# Designing an antibody against a DUF2283 domain-containing protein

One loop glutamate stands out on the target, a DUF2283 domain-containing protein. The starting antibody Fv surrounds it with an aromatic ring, hydrogen-bonding side chains and an arginine, while the heavy-chain CDR-H3 loop extends across the neighbouring strands. All structures and binding effects described here are predicted by computation, not measured at the bench.

Target sequence: MKFEYDKTVDAGYIYVADDIAEGEAVKTIQLNDNIILDFDKNGKLLGIEILDASKVLNKNVLLQSE

Starting antibody: VH: QVQLVQSGAEVKKPGSSVKVSCRASGGNFRNAVISWVRQAPGQGLEWMGGIFVSNGKTHYAQKFQGRVTITADASTSTAYMELSSLRSEDTAVYYCARRPDSKIGNLRSLANLLHYWGQGTLVTVSS VL: AIRMTQSPSSVSASVGDRVTITCRASQSIYSFLAWYQQKPGKAPKLLIYSASRLVSGVPSRFSGSGSGTDFTLTISSLQPEDFATYYCQQKLSYVITFGPGTKVDIK

That glutamate is target E22. Numbering runs sequentially along each chain, without an antibody numbering scheme. Each trial modifies the current lead, which at first is the starting antibody.

## Heavy-chain K103→I

What happens when this CDR-H3 lysine becomes isoleucine?

Predicted affinity falls. The lysine rests against target D6 and hydrogen-bonds to the backbone of target Y5, and its charge plausibly suits this acidic area. The mutant cannot be placed reliably, so its contacts are unknown.

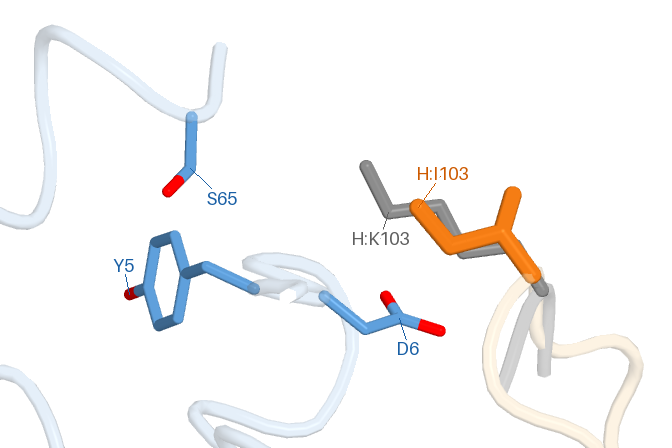
Heavy-chain K103→I near target Y5 and D6, with the old side chain gray, the new one orange and target residues blue. Each close-up shows one of several predicted models, with close polar atoms joined by dashes; a bond that most other predictions lack is treated as absent in the text.

## Heavy-chain R108→T and light-chain S31→F

How does a shorter side chain in CDR-H3 fare alongside a new ring in CDR-L1?

The pair ranks lower. Heavy-chain T108 exchanges arginine's hydrogen bond to target T28 for packing there and bonds to target D38 and E49. Light-chain F31 keeps the backbone bond to target Q30 and lies against target Q30 and D33. These added contacts do not explain the decline, and neither mutation can be blamed alone.

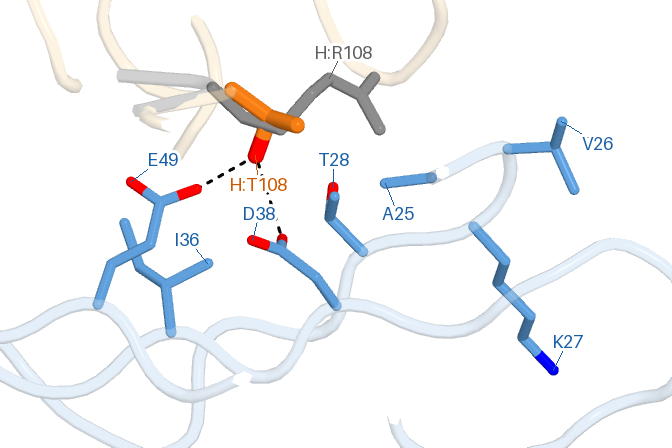
Heavy-chain R108→T among target residues including T28, D38 and E49.

## Heavy-chain L107→I and L110→D

Can two CDR-H3 leucines give way to isoleucine and aspartate?

Predicted affinity falls sharply. Heavy-chain L107 sits against target A11 and E49, and heavy-chain L110 against target V9, whereas the mutant has no dependable binding geometry. A charge beside a nonpolar valine may be costly, but altered branching at position 107 could also contribute.

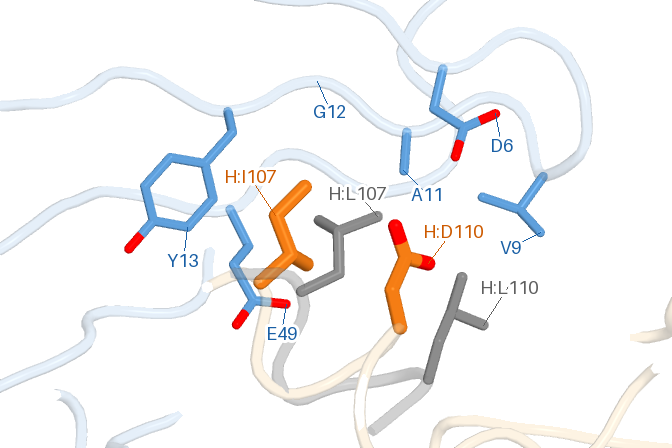
Heavy-chain L107→I and L110→D near target V9, A11 and E49.

## Heavy-chain L110→V

What if position 110 alone changes, to a smaller hydrophobic residue?

This design ranks lower, and its placement on the target is uncertain. Valine, like aspartate, lacks leucine's nonpolar reach, which may be needed to meet target V9.

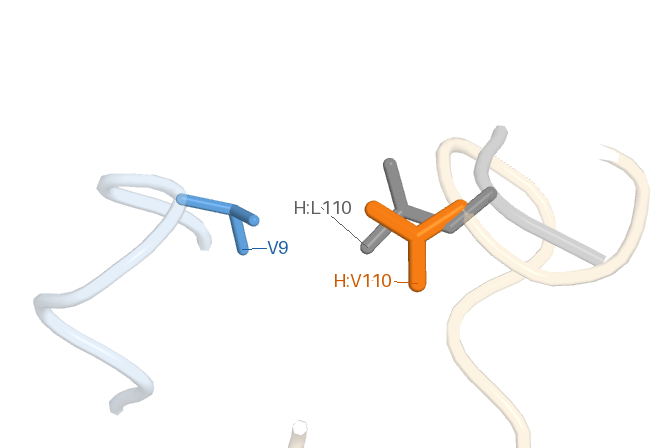
Heavy-chain L110→V beside target V9.

## Heavy-chain G105→I

How does CDR-H3 respond when its glycine gains a branched side chain?

Predicted affinity rises, and this becomes the current lead. Both residues only graze target E22. Elsewhere, light-chain F32 gains packing with target Q30, light-chain Y94 meets target A25, and heavy-chain K57 bonds to the backbone of target G23, while heavy-chain S54 loses its bond to target E22. Replacing flexible glycine may help indirectly by steadying the loop.

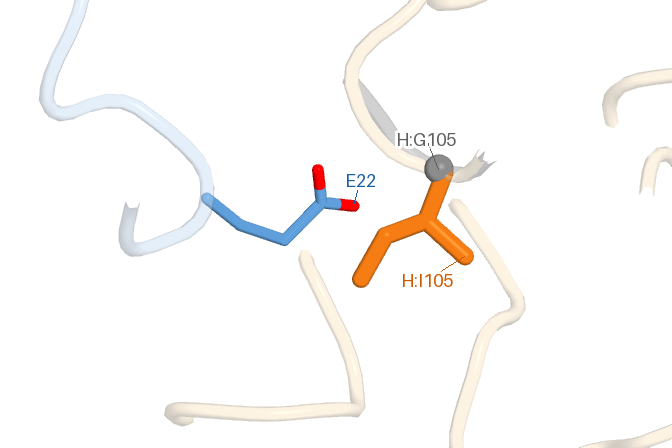
Heavy-chain G105→I beside target E22.

## Light-chain Y30→K

What follows from trading this CDR-L1 tyrosine for lysine?

The mutant ranks lower than the current lead. Tyrosine covers target I29 and Q30, whereas lysine offers a hydrogen bond to the backbone of target T28. Neighbouring light-chain S31 also loses its backbone bond to target Q30. This strand seems to prefer a broad ring to a flexible charged chain.

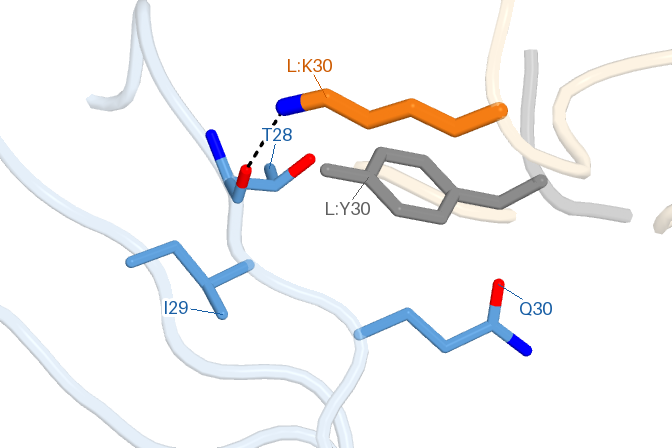
Light-chain Y30→K alongside target T28, I29 and Q30.

## Heavy-chain N106→Q

Does lengthening this CDR-H3 amide by one carbon matter?

The ranking is about the same, so the current lead stays. Glutamine preserves asparagine's packing with target Y13 and I20 and its bond to the I20 backbone. It also touches and hydrogen-bonds to target Y15, without evident benefit.

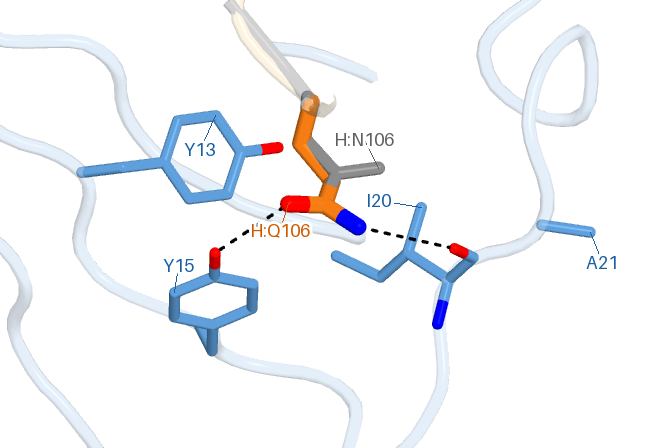
Heavy-chain N106→Q near target Y13, Y15 and I20.

## Heavy-chain N106→L

And if the same asparagine becomes leucine?

Predicted affinity holds roughly level, and the mutation is not kept. Leucine gives up the bond to the backbone of target I20 but nestles among target Y13, Y15, I20 and E22. Wider packing may offset the missing bond.

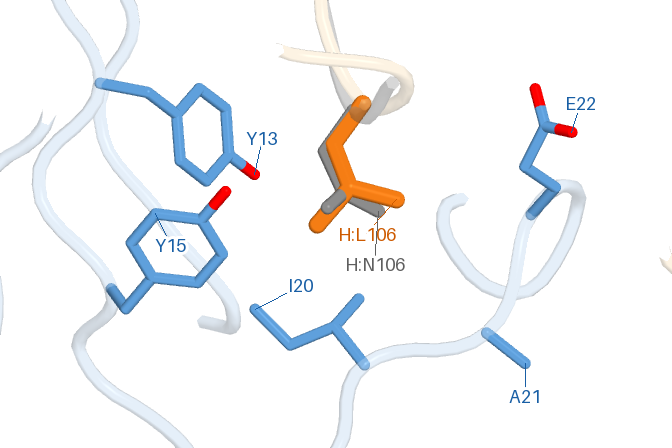
Heavy-chain N106→L among target Y13, Y15, I20 and E22.

## Heavy-chain K103→D

What does reversing the charge at CDR-H3 position 103 do?

It lowers predicted affinity. Lysine's packing and hydrogen bonds with target Y5 and D6 disappear, and aspartate merely brushes target E4 and D6, which probably repel it. Together with the isoleucine result, this suggests a preference for a long, positive side chain.

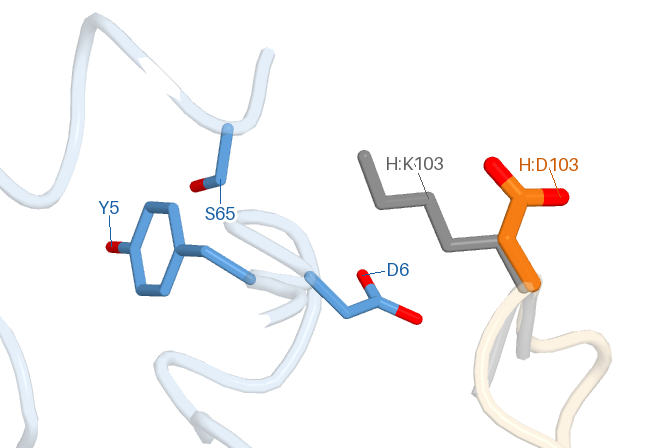
Heavy-chain K103→D near target Y5 and D6.

## Light-chain Y94→R

Can arginine stand in for this CDR-L3 tyrosine?

The design ranks far lower. Tyrosine lies over target G23 and A25 and hydrogen-bonds to the A25 backbone, while arginine contacts target V26 instead. Heavy-chain K57 and N106 also lose bonds to the target backbone. The ring's fit to this loop apparently matters more than a positive charge near its glutamates.

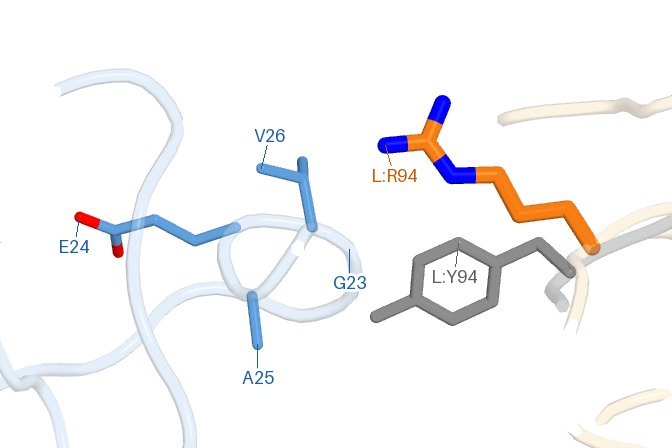
Light-chain Y94→R beside target G23, E24, A25 and V26.

## Heavy-chain N106→Q and A111→Y

How does glutamine at 106 fare when paired with a tyrosine further along CDR-H3?

Predicted affinity rises, and both mutations enter the current lead. Heavy-chain Q106 again adds packing with target Y15. Heavy-chain Y111 hydrogen-bonds to target E22, where alanine has no lasting target contact. Since glutamine alone makes little difference, the gain probably comes from the tyrosine or from the combination.

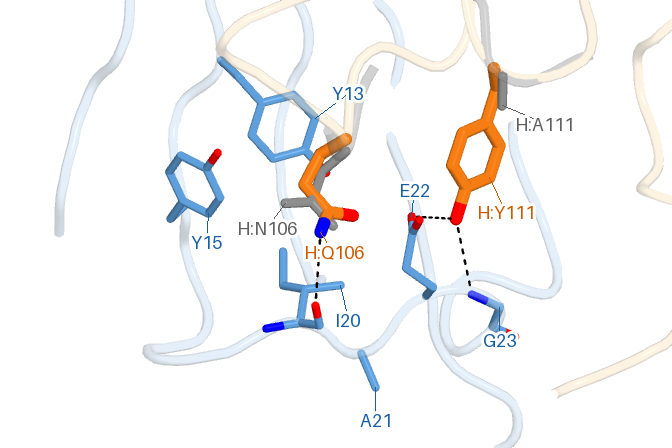
Heavy-chain N106→Q and A111→Y near target Y13, Y15, I20 and E22.

## Heavy-chain Q106→E

What happens when the new glutamine becomes an acid of similar shape?

The result ranks lower. Glutamate retains packing with target Y13, Y15 and I20, but hydrogen-bonds to Y15 instead of the I20 backbone. Leucine loses that backbone bond without penalty, so the likelier problem is negative charge close to an acidic target loop.

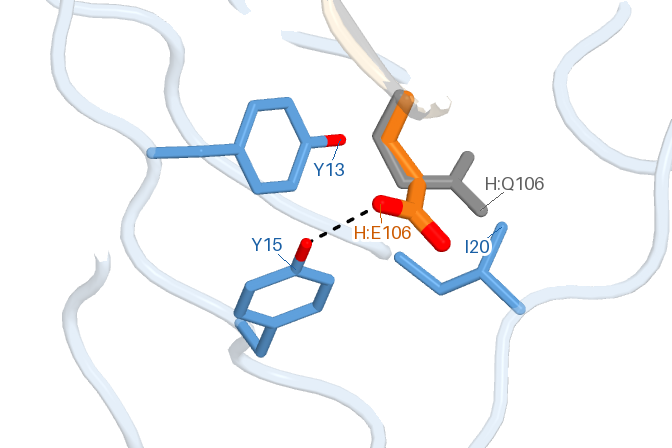
Heavy-chain Q106→E near target Y13, Y15 and I20.

## Light-chain Y30→L

How does leucine compare with tyrosine at CDR-L1 position 30?

Predicted affinity falls steeply. Leucine still meets target Q30 but loses target I29, and heavy-chain R108 swaps packing with target T28 for a salt bridge to target D38. With both lysine and leucine ranking lower, tyrosine's size and flat face appear important.

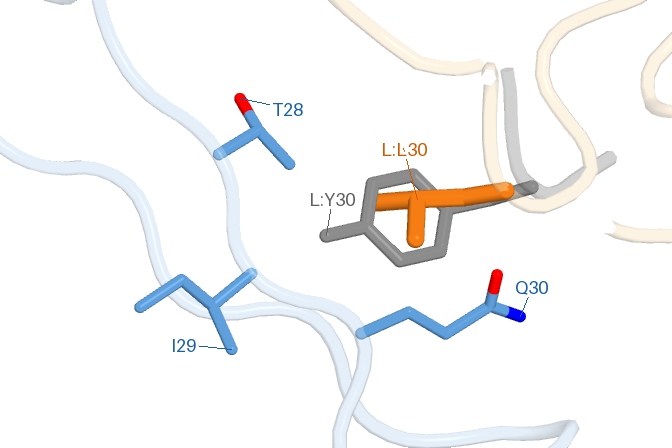
Light-chain Y30→L alongside target T28, I29 and Q30.

## Heavy-chain Y111→I

What comes of replacing the tyrosine at CDR-H3 position 111 with isoleucine?

The design ranks higher and takes over as the current lead. Tyrosine's hydrogen bond to target E22 goes, and isoleucine makes no persistent target contact, although light-chain L92 now touches target T28. The bond is evidently dispensable. Both tyrosine and isoleucine may instead support the loop with bulk that alanine lacks.

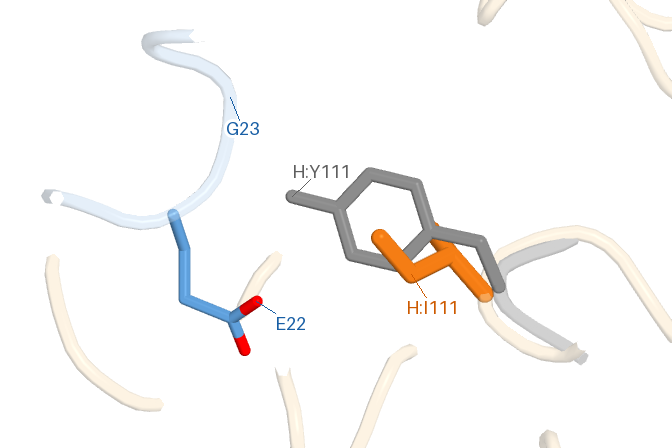
Heavy-chain Y111→I near target E22 and G23.

## Light-chain K91→T

Does changing this CDR-L3 lysine to threonine make a difference?

Predicted affinity rises, and the mutation is carried forward. Neither residue holds a contact with the target, so the interface contacts offer no explanation. An effect on the antibody's own loops is possible.

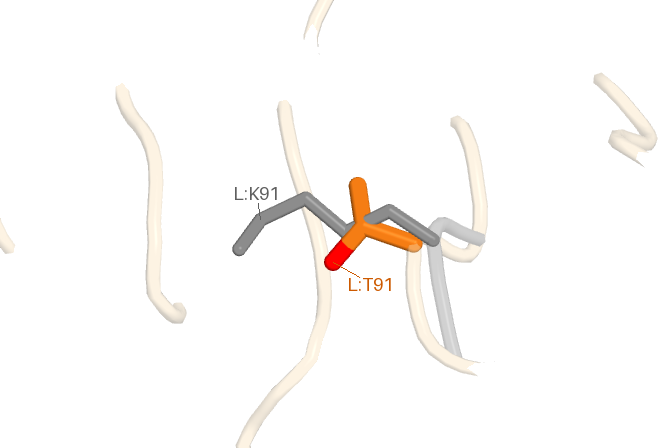
Light-chain K91→T, with no target residue close enough to be drawn.

## Heavy-chain S54→H and N55→R

What do two larger side chains do in CDR-H2?

Together they rank lower, leaving the current lead in place. Histidine, like serine, only skims target E22. Arginine forms a salt bridge with target D19 in place of asparagine's bond to the target E22 backbone, and heavy-chain F52 loses contact with target G23. The bridge may not repay those losses, though the mutations' separate effects are unknown.

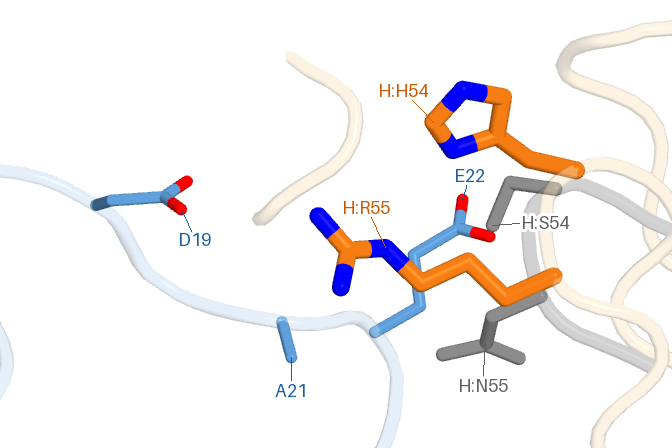
Heavy-chain S54→H and N55→R near target D19, A21 and E22.

## The resulting design

The best design carries heavy-chain G105→I, N106→Q and A111→I with light-chain K91→T. It ranks far higher than the starting antibody, and its interface is predicted with confidence.

Final antibody: VH: QVQLVQSGAEVKKPGSSVKVSCRASGGNFRNAVISWVRQAPGQGLEWMGGIFVSNGKTHYAQKFQGRVTITADASTSTAYMELSSLRSEDTAVYYCARRPDSKIIQLRSLINLLHYWGQGTLVTVSS VL: AIRMTQSPSSVSASVGDRVTITCRASQSIYSFLAWYQQKPGKAPKLLIYSASRLVSGVPSRFSGSGSGTDFTLTISSLQPEDFATYYCQQTLSYVITFGPGTKVDIK

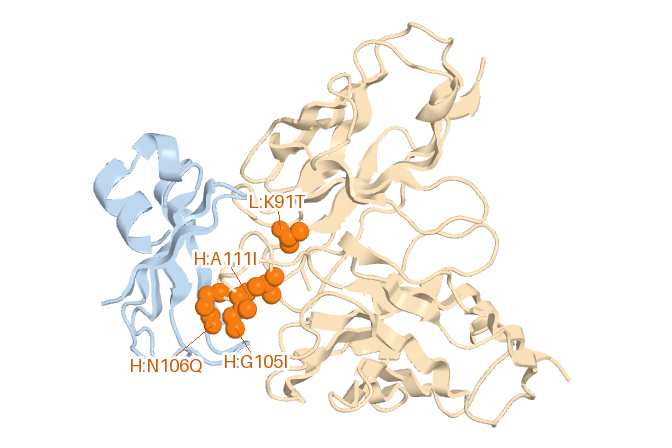
The whole final complex, with the target pale blue, the antibody pale orange and side chains that differ from the start as orange spheres.

## What this target wants from a binder

In the modelled complex, CDR-H3 carries much of the interface. The predictions favor a long, positive heavy-chain K103 by target D6 and a full-length leucine at heavy-chain 110 against target V9. Heavy-chain 106 accepts neutral residues, amide or hydrophobic, beside target Y13 and I20. In the light chain, they favor tyrosines at 30, over target I29 and Q30, and at 94, over target G23 and A25.

Other contacts persist but are not tested singly. Heavy-chain F52, N55 and R99 hold target E22, heavy-chain I104 and L107 cover the strands around target Y13, and heavy-chain R108 and S109 hydrogen-bond to target E49.

The predictions also favor changes with little or no direct contact: isoleucine at heavy-chain 105 and 111, and threonine at light-chain 91. They argue against acids at heavy-chain 103 or 106, a shorter side chain at heavy-chain 110, and removing either of those light-chain rings.